Scientist: Which two proteins are we looking at?

Colleague: The target is a DUF1488 domain-containing protein from Rhizobium, possibly one domain of a longer chain. The binder is a 92-residue minibinder.

Target sequence: MPLSFPNHMRSFDQTGNRVRFAGYDGVFEVQFYIEADVLRKLSTRSAFAESDLLITFDDCRDEILSVARKAYNRGHSHTICTLTVADFH

Starting binder sequence: DLARYRRNAAAFRRYDRAFLRSRRRFIRELMREGATPRERLRAYRTGLRIFRGQRAAAARLLRRVRDRRLRREIEILIGRIDFYIAVAEAAL

Co-folded model of the target and the binder:
């Protein structure tokens, strides 16, 4: 079944300096992270507080989810998938 | 105050762990090799009852929590529970 993202919840992970969100492969939850460096690259802003990262995520959600699907399909982890700058051209 | 925050954070952690255990059991019962349609139906019904109870407890906690970050964590938990409620409702 295709990976789904039925809700819009996301949160900041202070320990990893990244934004966390979830996708679902059937009944299985897949934990996604997107690094702050990616979010800075997706935005024209130069300095980022936690709220700026979440705003950028929300503004770019469709592109981020498209990349998340591709990264998940290429990866071998069925539980955790981290999106890095390398995943965004 | 700090004591109230600590009690509420502890409650969240208990609810989060309980959800993880219930989710694991739910998926295990659905994916069990050789499960009959009746057994799968029972798993959906049991899961729905349990997840609805867990959602209600998390929602009650959310109403009394003032800390912004803890509220966000509880909202995320509710959304995770809601996914499985929707799965069970669609199957029933």
């Amino acid at each position: 079944m295709p990976l789904s993202f039925p809700n819009h919840m996301r949160s900041f992970d202070q320990t990893g300096n990244r934004v966390r969100f979830a996708g679902y492969d059937g009944v299985f939850e897949v934990q996604f992270y997107i690094e702050a460096d990616v979010l800075r690259k997706l935005s024209t802003r130069s300095a980022f507080a936690e709220s700026d990262l979440l705003i950028t995520f929300d503004d770019c959600r469709d592109e981020i989810l498209s990349v998340a699907r591709k990264a998940y399909n290429r990866g071998h982890s069925h539980t955790i998938c981290t999106l890095t700058v390398a995943d965004f051209h | 105050d700090l004591a109230r925050y600590r009690r509420n954070a502890a409650a969240f952690r208990r609810y989060d762990r309980a959800f993880l255990r219930s989710r694991r059991r739910f998926i295990r019962e659905l994916m069990r090799e050789g499960a009959t349609p009746r057994e799968r139906l029972r798993a959906y019904r049991t899961g729905l009852r349990i997840f609805r109870g867990q959602r209600a407890a998390a929602a009650r906690l959310l109403r009394r929590v003032r800390d912004r970050r803890l509220r966000r964590e509880i909202e995320i938990l509710i959304g995770r529970i809601d996914f499985y409620i929707a799965v069970a409702e669609a199957a029933l």

Everything here, structures and outcomes alike, is computed; no assay has tested any of it.

Scientist: Where does the binder sit?

Colleague: Its helices 1 and 3 cover a target surface made of the loop around Pro6 to Arg10, strand residues from Ser11 to Glu29, the Gly26-Val27 loop, and helix residues Gln14, Glu50 and Leu54. On binder helix 1, Arg23 forms a salt bridge with target Glu29, and Ile27 packs against Val27 and Phe28. On helix 3, Arg69 pairs with Glu50, Arg80 with Glu29, Ile76 rests on Met9 and Ser11, Phe83 on Pro6 and Tyr24, and Tyr84 on Tyr24 and Val27. This is the first template.

Scientist: The first design carries Ala9 to Lys, on helix 1, and Arg72 to Ser, on helix 3. How does it do?

Colleague: Predicted binding is essentially unchanged, so the template stays. Position 9 has no steady target contact with either residue. Arg72 packs on target Ser11 but lies near Arg10, a like charge; Ser72 holds neither. Perhaps relief from that repulsion offsets the lost packing.

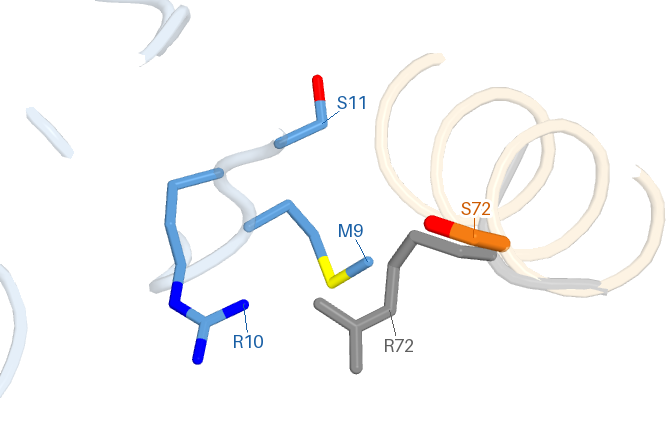
Arg72 to Ser near target Met9, Arg10 and Ser11, with the old side chain gray, the new one orange and the target blue. Throughout, dashed lines are the polar contacts of just the one model drawn; the description keeps to bonds found in a majority of the models.

Scientist: Next, three mutations on helix 3: Glu73 to Met, Gly79 to Asn and Tyr84 to Lys?

Colleague: This design is predicted to bind far worse, and the template stays. The model no longer places the binder reliably, so there are no new contacts to read. In the template, Tyr84 packs on target Tyr24 and Val27, and its side chain hydrogen-bonds to Val27's backbone. Lysine has no aromatic ring to replace that packing, a likely part of the loss.

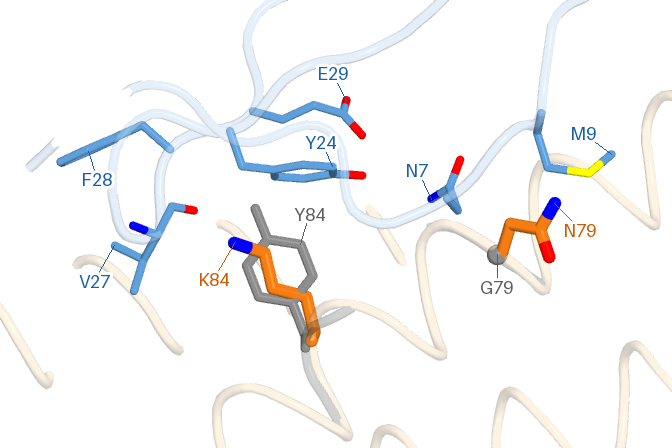
Tyr84 to Lys and Gly79 to Asn, laid onto the earlier pose near target Asn7, Met9, Tyr24, Val27, Phe28 and Glu29.

Scientist: What about Ile27 to Leu with Arg80 to Phe?

Colleague: Computed binding goes down sharply; the template is kept. Again the variant has no trustworthy pose. Arg80 had a salt bridge with target Glu29, and Ile27 packed on Val27 and Phe28. Phenylalanine can neither pair with nor hydrogen-bond to Glu29, which may explain some of the drop, though the leucine isn't cleared.

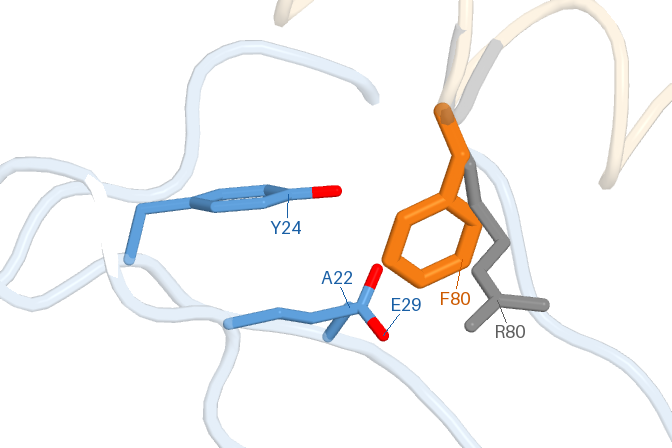
Arg80 to Phe, laid onto the earlier pose near target Ala22, Tyr24 and Glu29.

Scientist: And three leucines at once: Arg23 to Leu, Arg80 to Leu and Phe83 to Leu?

Colleague: Predicted affinity is much lower, so the template doesn't change. The interface can't be modelled with confidence. Both arginines pair with target Glu29 in the template, while Phe83 packs on Pro6 and Tyr24. Leucine carries no charge, so Glu29 probably loses both partners.

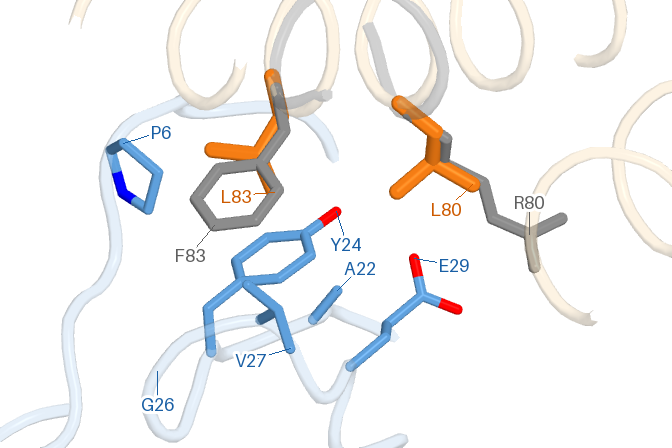
Phe83 to Leu and Arg80 to Leu, laid onto the earlier pose near target Pro6, Ala22, Tyr24, Gly26, Val27 and Glu29.

Scientist: Then Arg23 to Tyr, Ile27 to Met and Phe83 to Val?

Colleague: Predicted binding is greatly reduced, and the template stands. No dependable arrangement emerges for the new side chains. The old ones gave the Glu29 salt bridge, the packing on Val27 and Phe28, and the packing on Pro6 and Tyr24. Valine is smaller than phenylalanine and not aromatic, so it likely covers that last patch poorly.

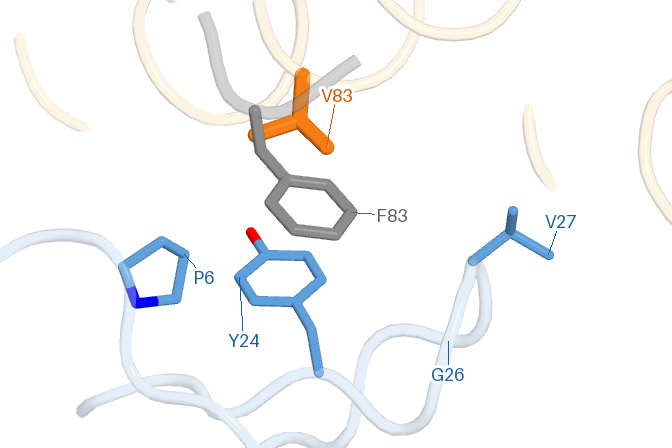
Phe83 to Val near target Pro6, Tyr24, Gly26 and Val27.

Scientist: Arg69 to Glu with Glu73 to Val, both on helix 3?

Colleague: It is predicted to bind far worse; we keep the template. Arg69 loses its salt bridge with target Glu50, and Glu69 finds no steady partner. Glu73 only grazed Arg20, and Val73 makes no lasting contact. A negative side chain facing Glu50 should be repelled, a plausible cause.

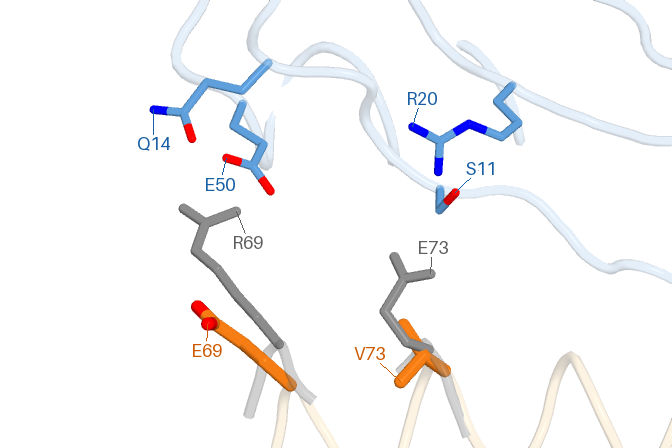
Arg69 to Glu and Glu73 to Val near target Ser11, Gln14, Arg20 and Glu50.

Scientist: Leu30 to Gly on helix 1, plus Tyr84 to Phe?

Colleague: Computed binding falls a long way, leaving the template in place. The pose is too uncertain to read. Leu30 had no steady target contact, whereas Tyr84 packed on Tyr24 and Val27 and hydrogen-bonded to Val27's backbone. Phenylalanine keeps the ring but lacks the hydroxyl, so that hydrogen bond is probably missed. The glycine's share is unknown.

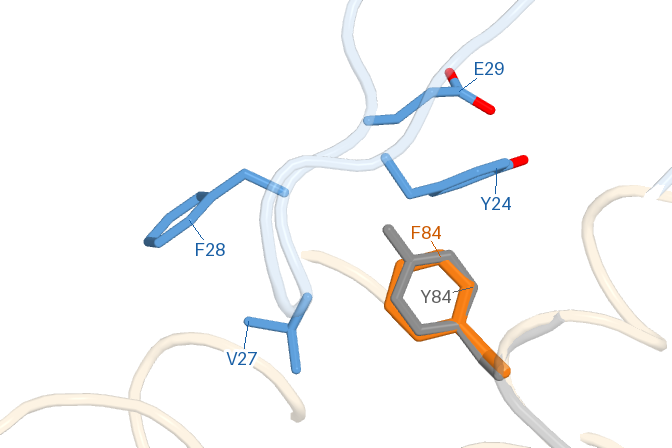
Tyr84 to Phe, laid onto the earlier pose near target Tyr24, Val27, Phe28 and Glu29.

Scientist: Arg23 to Glu, Glu75 to Gln and Phe83 to Tyr?

Colleague: Predicted affinity is far lower, and the template remains. The model settles on no reliable pose. Arg23 had paired with target Glu29, Glu75 had brushed Met9, and Phe83 had packed on Pro6 and Tyr24. Glu23 would put a negative charge near the negative Glu29, the likeliest trouble.

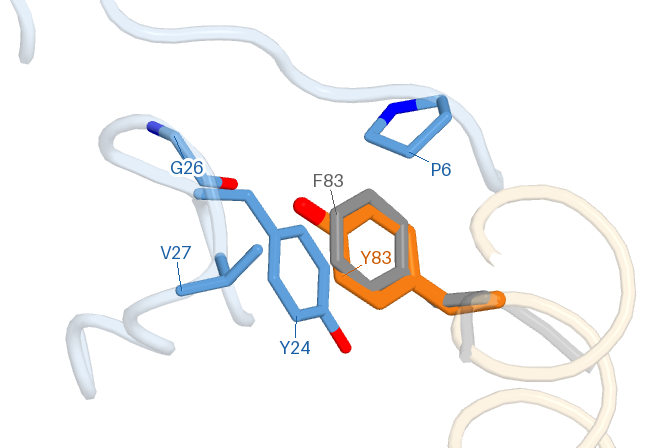
Phe83 to Tyr, laid onto the earlier pose near target Pro6, Tyr24, Gly26 and Val27.

Scientist: Met31 to Phe, Arg69 to Gly and Arg80 to Tyr?

Colleague: This one is predicted to bind much worse, so the template holds. Its contacts can't be assigned. Met31 touched target Val27 and Phe28 only lightly, but Arg69 and Arg80 held salt bridges with Glu50 and Glu29. Glycine has no side chain with which to reach Glu50, which may account for part of the loss.

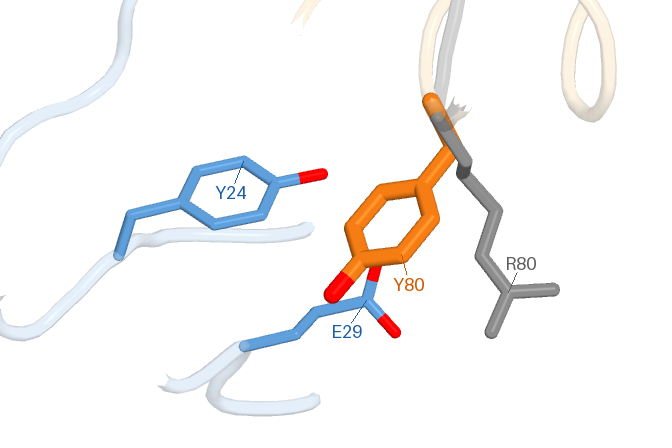
Arg80 to Tyr, laid onto the earlier pose near target Tyr24 and Glu29.

Scientist: Arg80 to His and Phe83 to Met, three residues apart on helix 3?

Colleague: Predicted binding drops heavily; the template is retained. Here too the placement is unreliable. The pair replaced made the Glu29 salt bridge and the packing on target Pro6 and Tyr24. Methionine is nonpolar but not aromatic, so it may be a weaker match for Tyr24. The histidine could matter just as much.

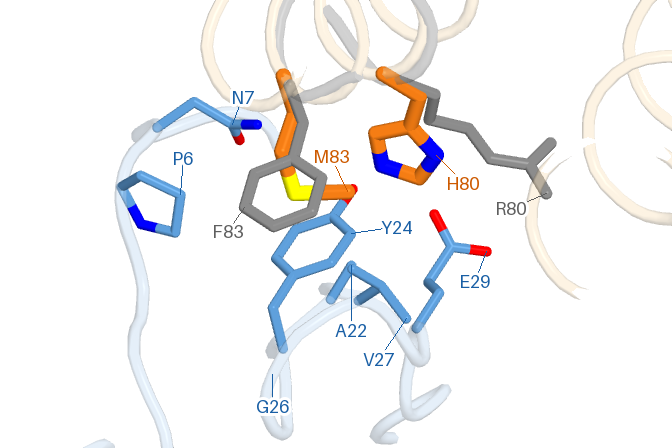
Arg80 to His and Phe83 to Met, laid onto the earlier pose near target Pro6, Asn7, Ala22, Tyr24, Gly26, Val27 and Glu29.

Scientist: Glu75 to His, Ile76 to Glu and Phe83 to Tyr?

Colleague: It is predicted to bind worse, though not drastically, and the template stays. The pose is readable this time. His75 still just brushes target Met9. Tyr83 keeps the packing on Pro6 and Tyr24, and its side chain adds a hydrogen bond to Gly26's backbone. Glu76 gains a hydrogen bond to Ser11 and a salt bridge with Arg20, but gives up Ile76's packing on Met9 and Ser11. That lost nonpolar packing may cost more than the polar contacts return.

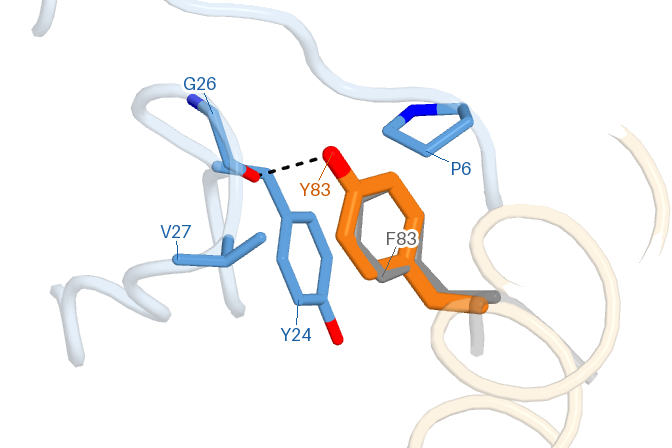
Phe83 to Tyr near target Pro6, Tyr24, Gly26 and Val27.

Scientist: Glu75 to Ser, Gly79 to Asp and Tyr84 to Lys?

Colleague: Computed binding goes down a great deal, with no change of template. No confident interface is left to inspect. Glu75 and Gly79 made only slight contact with target Met9 and Asn7; Tyr84 made the substantial one, with Tyr24 and Val27. As before, lysine's missing ring is a reasonable suspect, not a proven one.

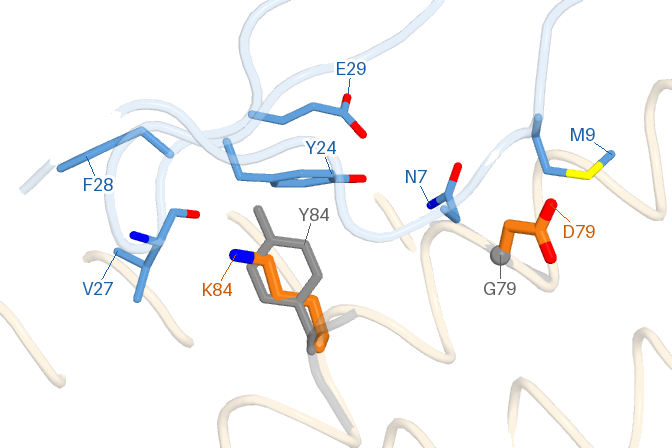
Tyr84 to Lys and Gly79 to Asp, laid onto the earlier pose near target Asn7, Met9, Tyr24, Val27, Phe28 and Glu29.

Scientist: Arg69 to Gln, Ile76 to Val and Phe83 to Asp?

Colleague: Predicted affinity is drastically lower, so the template carries on. The variant can't be placed with any certainty. At stake were the salt bridge with target Glu50, the packing on Met9 and Ser11, and the packing on Pro6 and Tyr24. Aspartate is small and charged, a poor substitute for an aromatic ring on that last patch, so it probably contributes.

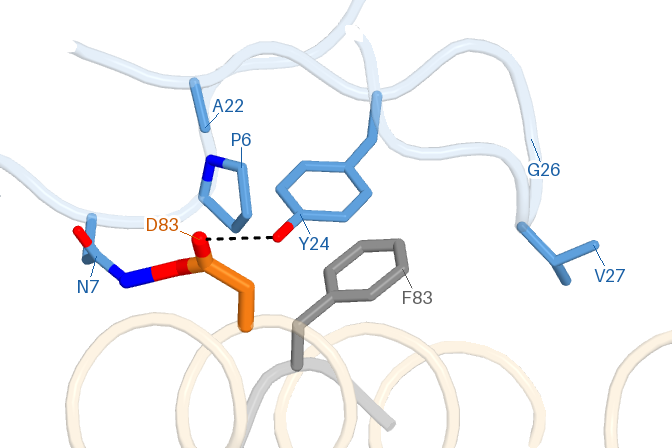
Phe83 to Asp near target Pro6, Asn7, Ala22, Tyr24, Gly26 and Val27.

Scientist: Arg23 to Asn, Leu30 to Phe and Gly79 to His?

Colleague: Predicted binding is reduced, and the template is unchanged. Phe30 newly packs on target Val27, and His79 on Met9. Against that, Asn23 has no steady contact where Arg23 paired with Glu29. Losing that charge pairing may outweigh the added packing, but the contacts alone don't settle it.

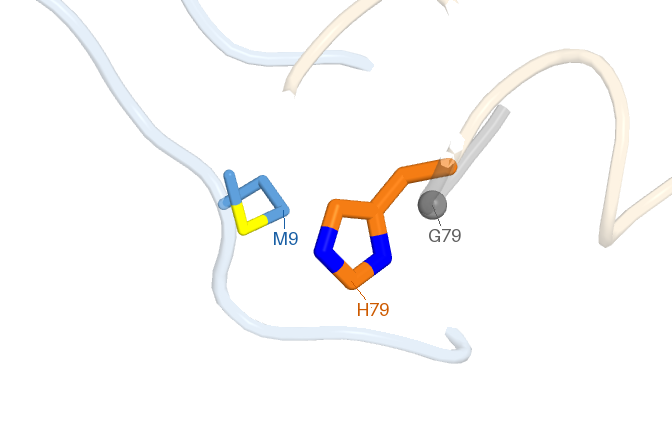
Gly79 to His near target Met9.

Scientist: Arg69 to Glu, Arg72 to Ser and Phe83 to Met?

Colleague: It is predicted to bind far worse, so we stay with the template. Glu69 merely skims target Gln14 instead of pairing with Glu50, Ser72 keeps only a light touch on Ser11, and Met83 still packs on Tyr24 but no longer on Pro6. Like charges at Glu69 and Glu50 are a probable factor, as in the earlier design with Glu69.

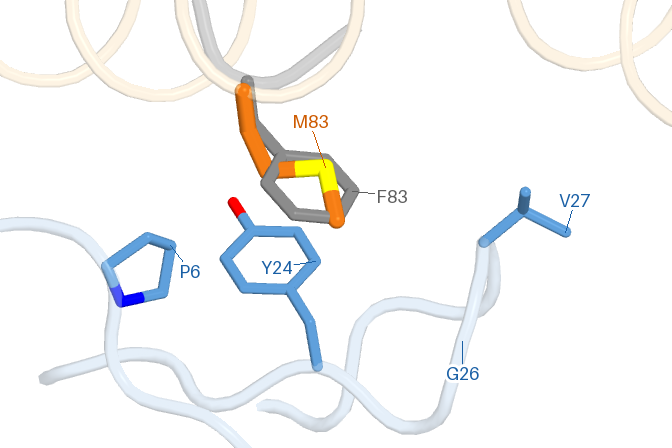
Phe83 to Met near target Pro6, Tyr24, Gly26 and Val27.

Scientist: Met31 to Leu on helix 1, with Phe83 to Tyr on helix 3?

Colleague: Predicted binding is improved, and this design becomes the template. Leu31 packs on target Phe28, where Met31 only grazed Val27 and Phe28. Tyr83 keeps the packing on Pro6 and Tyr24, and its side chain hydrogen-bonds to Gly26's backbone. That extra polar contact at no cost in packing may help, but the two mutations aren't separated.

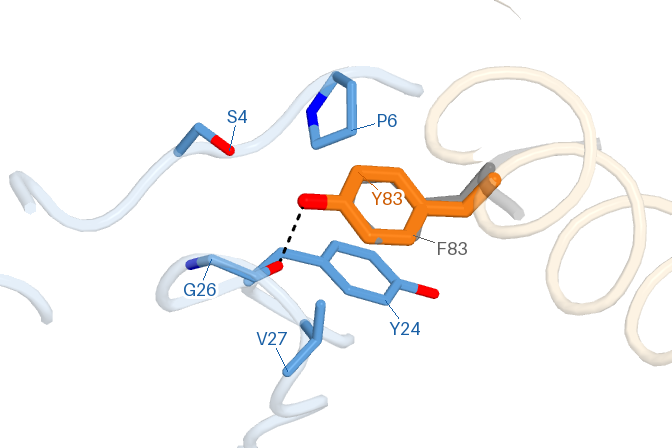
Phe83 to Tyr near target Ser4, Pro6, Tyr24, Gly26 and Val27.

Scientist: From that template, Arg23 to Asn, Arg72 to Asp and Arg80 to Asn?

Colleague: Predicted affinity is about level, so the new template stays. Asn23 loses the salt bridge with target Glu29. Asn80 loses its own too, but hydrogen-bonds to Asn7, Tyr24 and Glu29. Asp72 forms a salt bridge with Arg10 and packs on Ser11, where Arg72 had just touched Glu50. Gains and losses in charge pairing may roughly cancel.

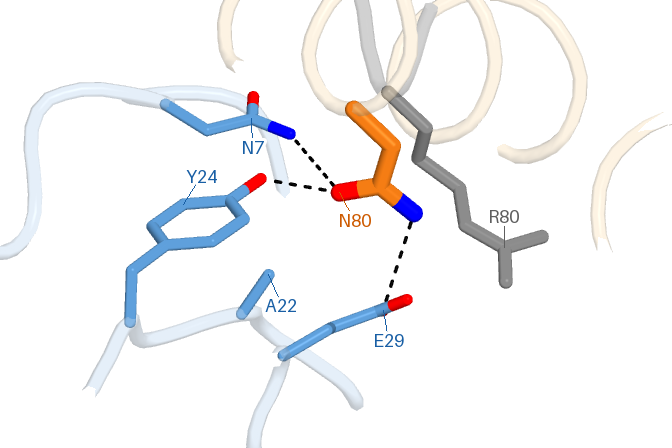
Arg80 to Asn near target Asn7, Ala22, Tyr24 and Glu29.

Scientist: Arg72 to Leu, Ile76 to Phe and Val87 to Leu, all on helix 3?

Colleague: Computed binding goes up, and the template moves to this design. Phe76 packs on target Met9, Arg10, Ser11, Arg20, Phe21 and Ala22, where Ile76 had only light contact with Met9 and Ser11. Leu87 packs on Val27, which Val87 barely reached. Leu72 makes just glancing contacts. The larger nonpolar surface at 76 is the likeliest help, though no variant isolates it.

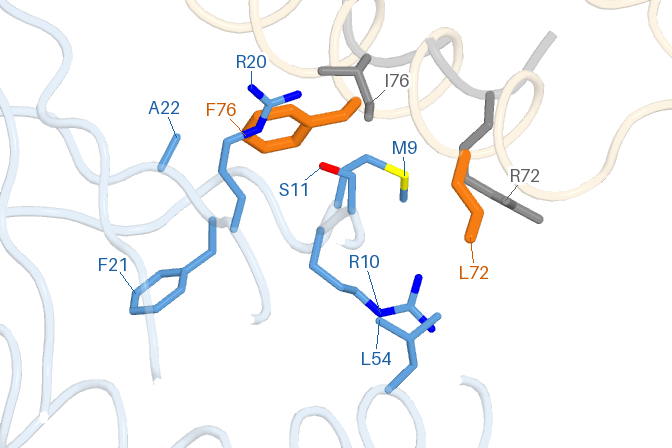
Ile76 to Phe and Arg72 to Leu near target Met9, Arg10, Ser11, Arg20, Phe21, Ala22 and Leu54.

Scientist: Now Leu72 to Asp, Glu73 to His and Arg80 to Gln?

Colleague: It is predicted to bind better, and it replaces the template. His73 trades Glu73's salt bridge with target Arg20 for a hydrogen bond to Ser11. Gln80 swaps its salt bridge with Glu29 for a hydrogen bond and still packs there. Asp72 stays lightly placed near Arg10, Ser11 and Leu54, and Phe76 no longer packs on Ser11. These contacts don't clearly explain the gain; Asp72's negative charge near Arg10 may contribute.

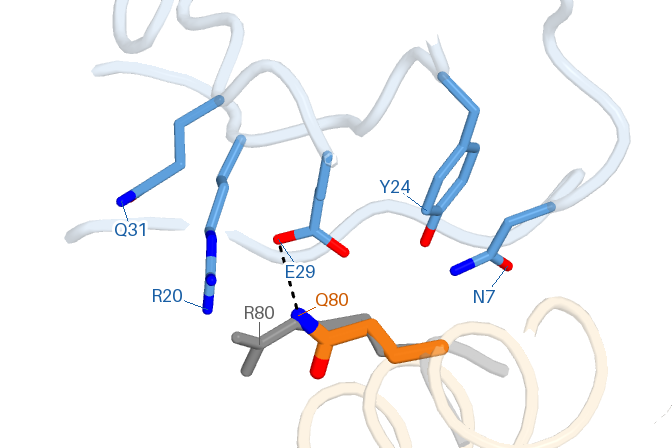
Arg80 to Gln near target Asn7, Arg20, Tyr24, Glu29 and Gln31.

Scientist: So where does the series end?

Colleague: With that last design, the best overall. It is predicted to bind far better than the start, and its modelled interface is confident. It differs by Met31 to Leu, Arg72 to Asp, Glu73 to His, Ile76 to Phe, Arg80 to Gln, Phe83 to Tyr and Val87 to Leu.

Final binder sequence: DLARYRRNAAAFRRYDRAFLRSRRRFIRELLREGATPRERLRAYRTGLRIFRGQRAAAARLLRRVRDRRLRDHIEFLIGQIDYYIALAEAAL

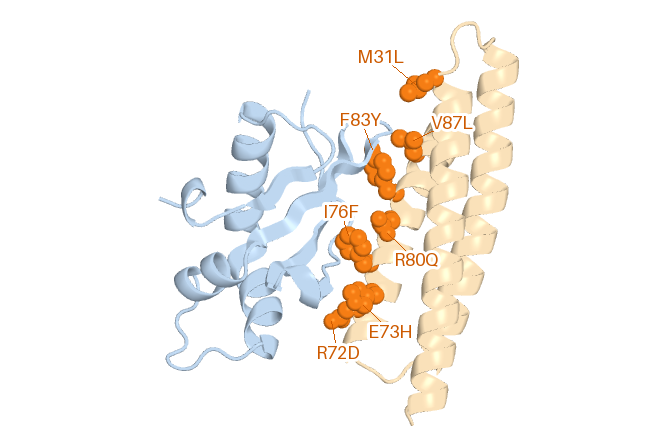
The whole final complex, target pale blue and binder pale orange, with the side chains that differ from the start as orange spheres.

Scientist: What does this target want from a binder?

Colleague: The predictions favor an aromatic residue at 83, against target Pro6 and Tyr24. Tyrosine adds the bond to Gly26, though it also appears in two losing combinations. They favor keeping Tyr84, with both ring and hydroxyl, and Ile27, since every replacement tried at either sits in a much weaker design. A large nonpolar side chain suits 76, and leucine suits 31 and 87, around Phe28 and Val27.

Scientist: And the charged spots?

Colleague: Arg69 looks worth keeping opposite Glu50: glutamate, glycine and glutamine all come with large losses. Near Glu29, arginine is the safest choice at 23, while 80 accepts arginine or glutamine. Asparagine at both comes out level when Asp72 is also present. Position 72 is more forgiving, and aspartate fits near Arg10. Best avoided are negative charges facing Glu50 or Glu29, and small, charged or non-aromatic replacements at 83. Nearly all these mutations came in groups, so each lesson is a lead to test singly, not a settled rule.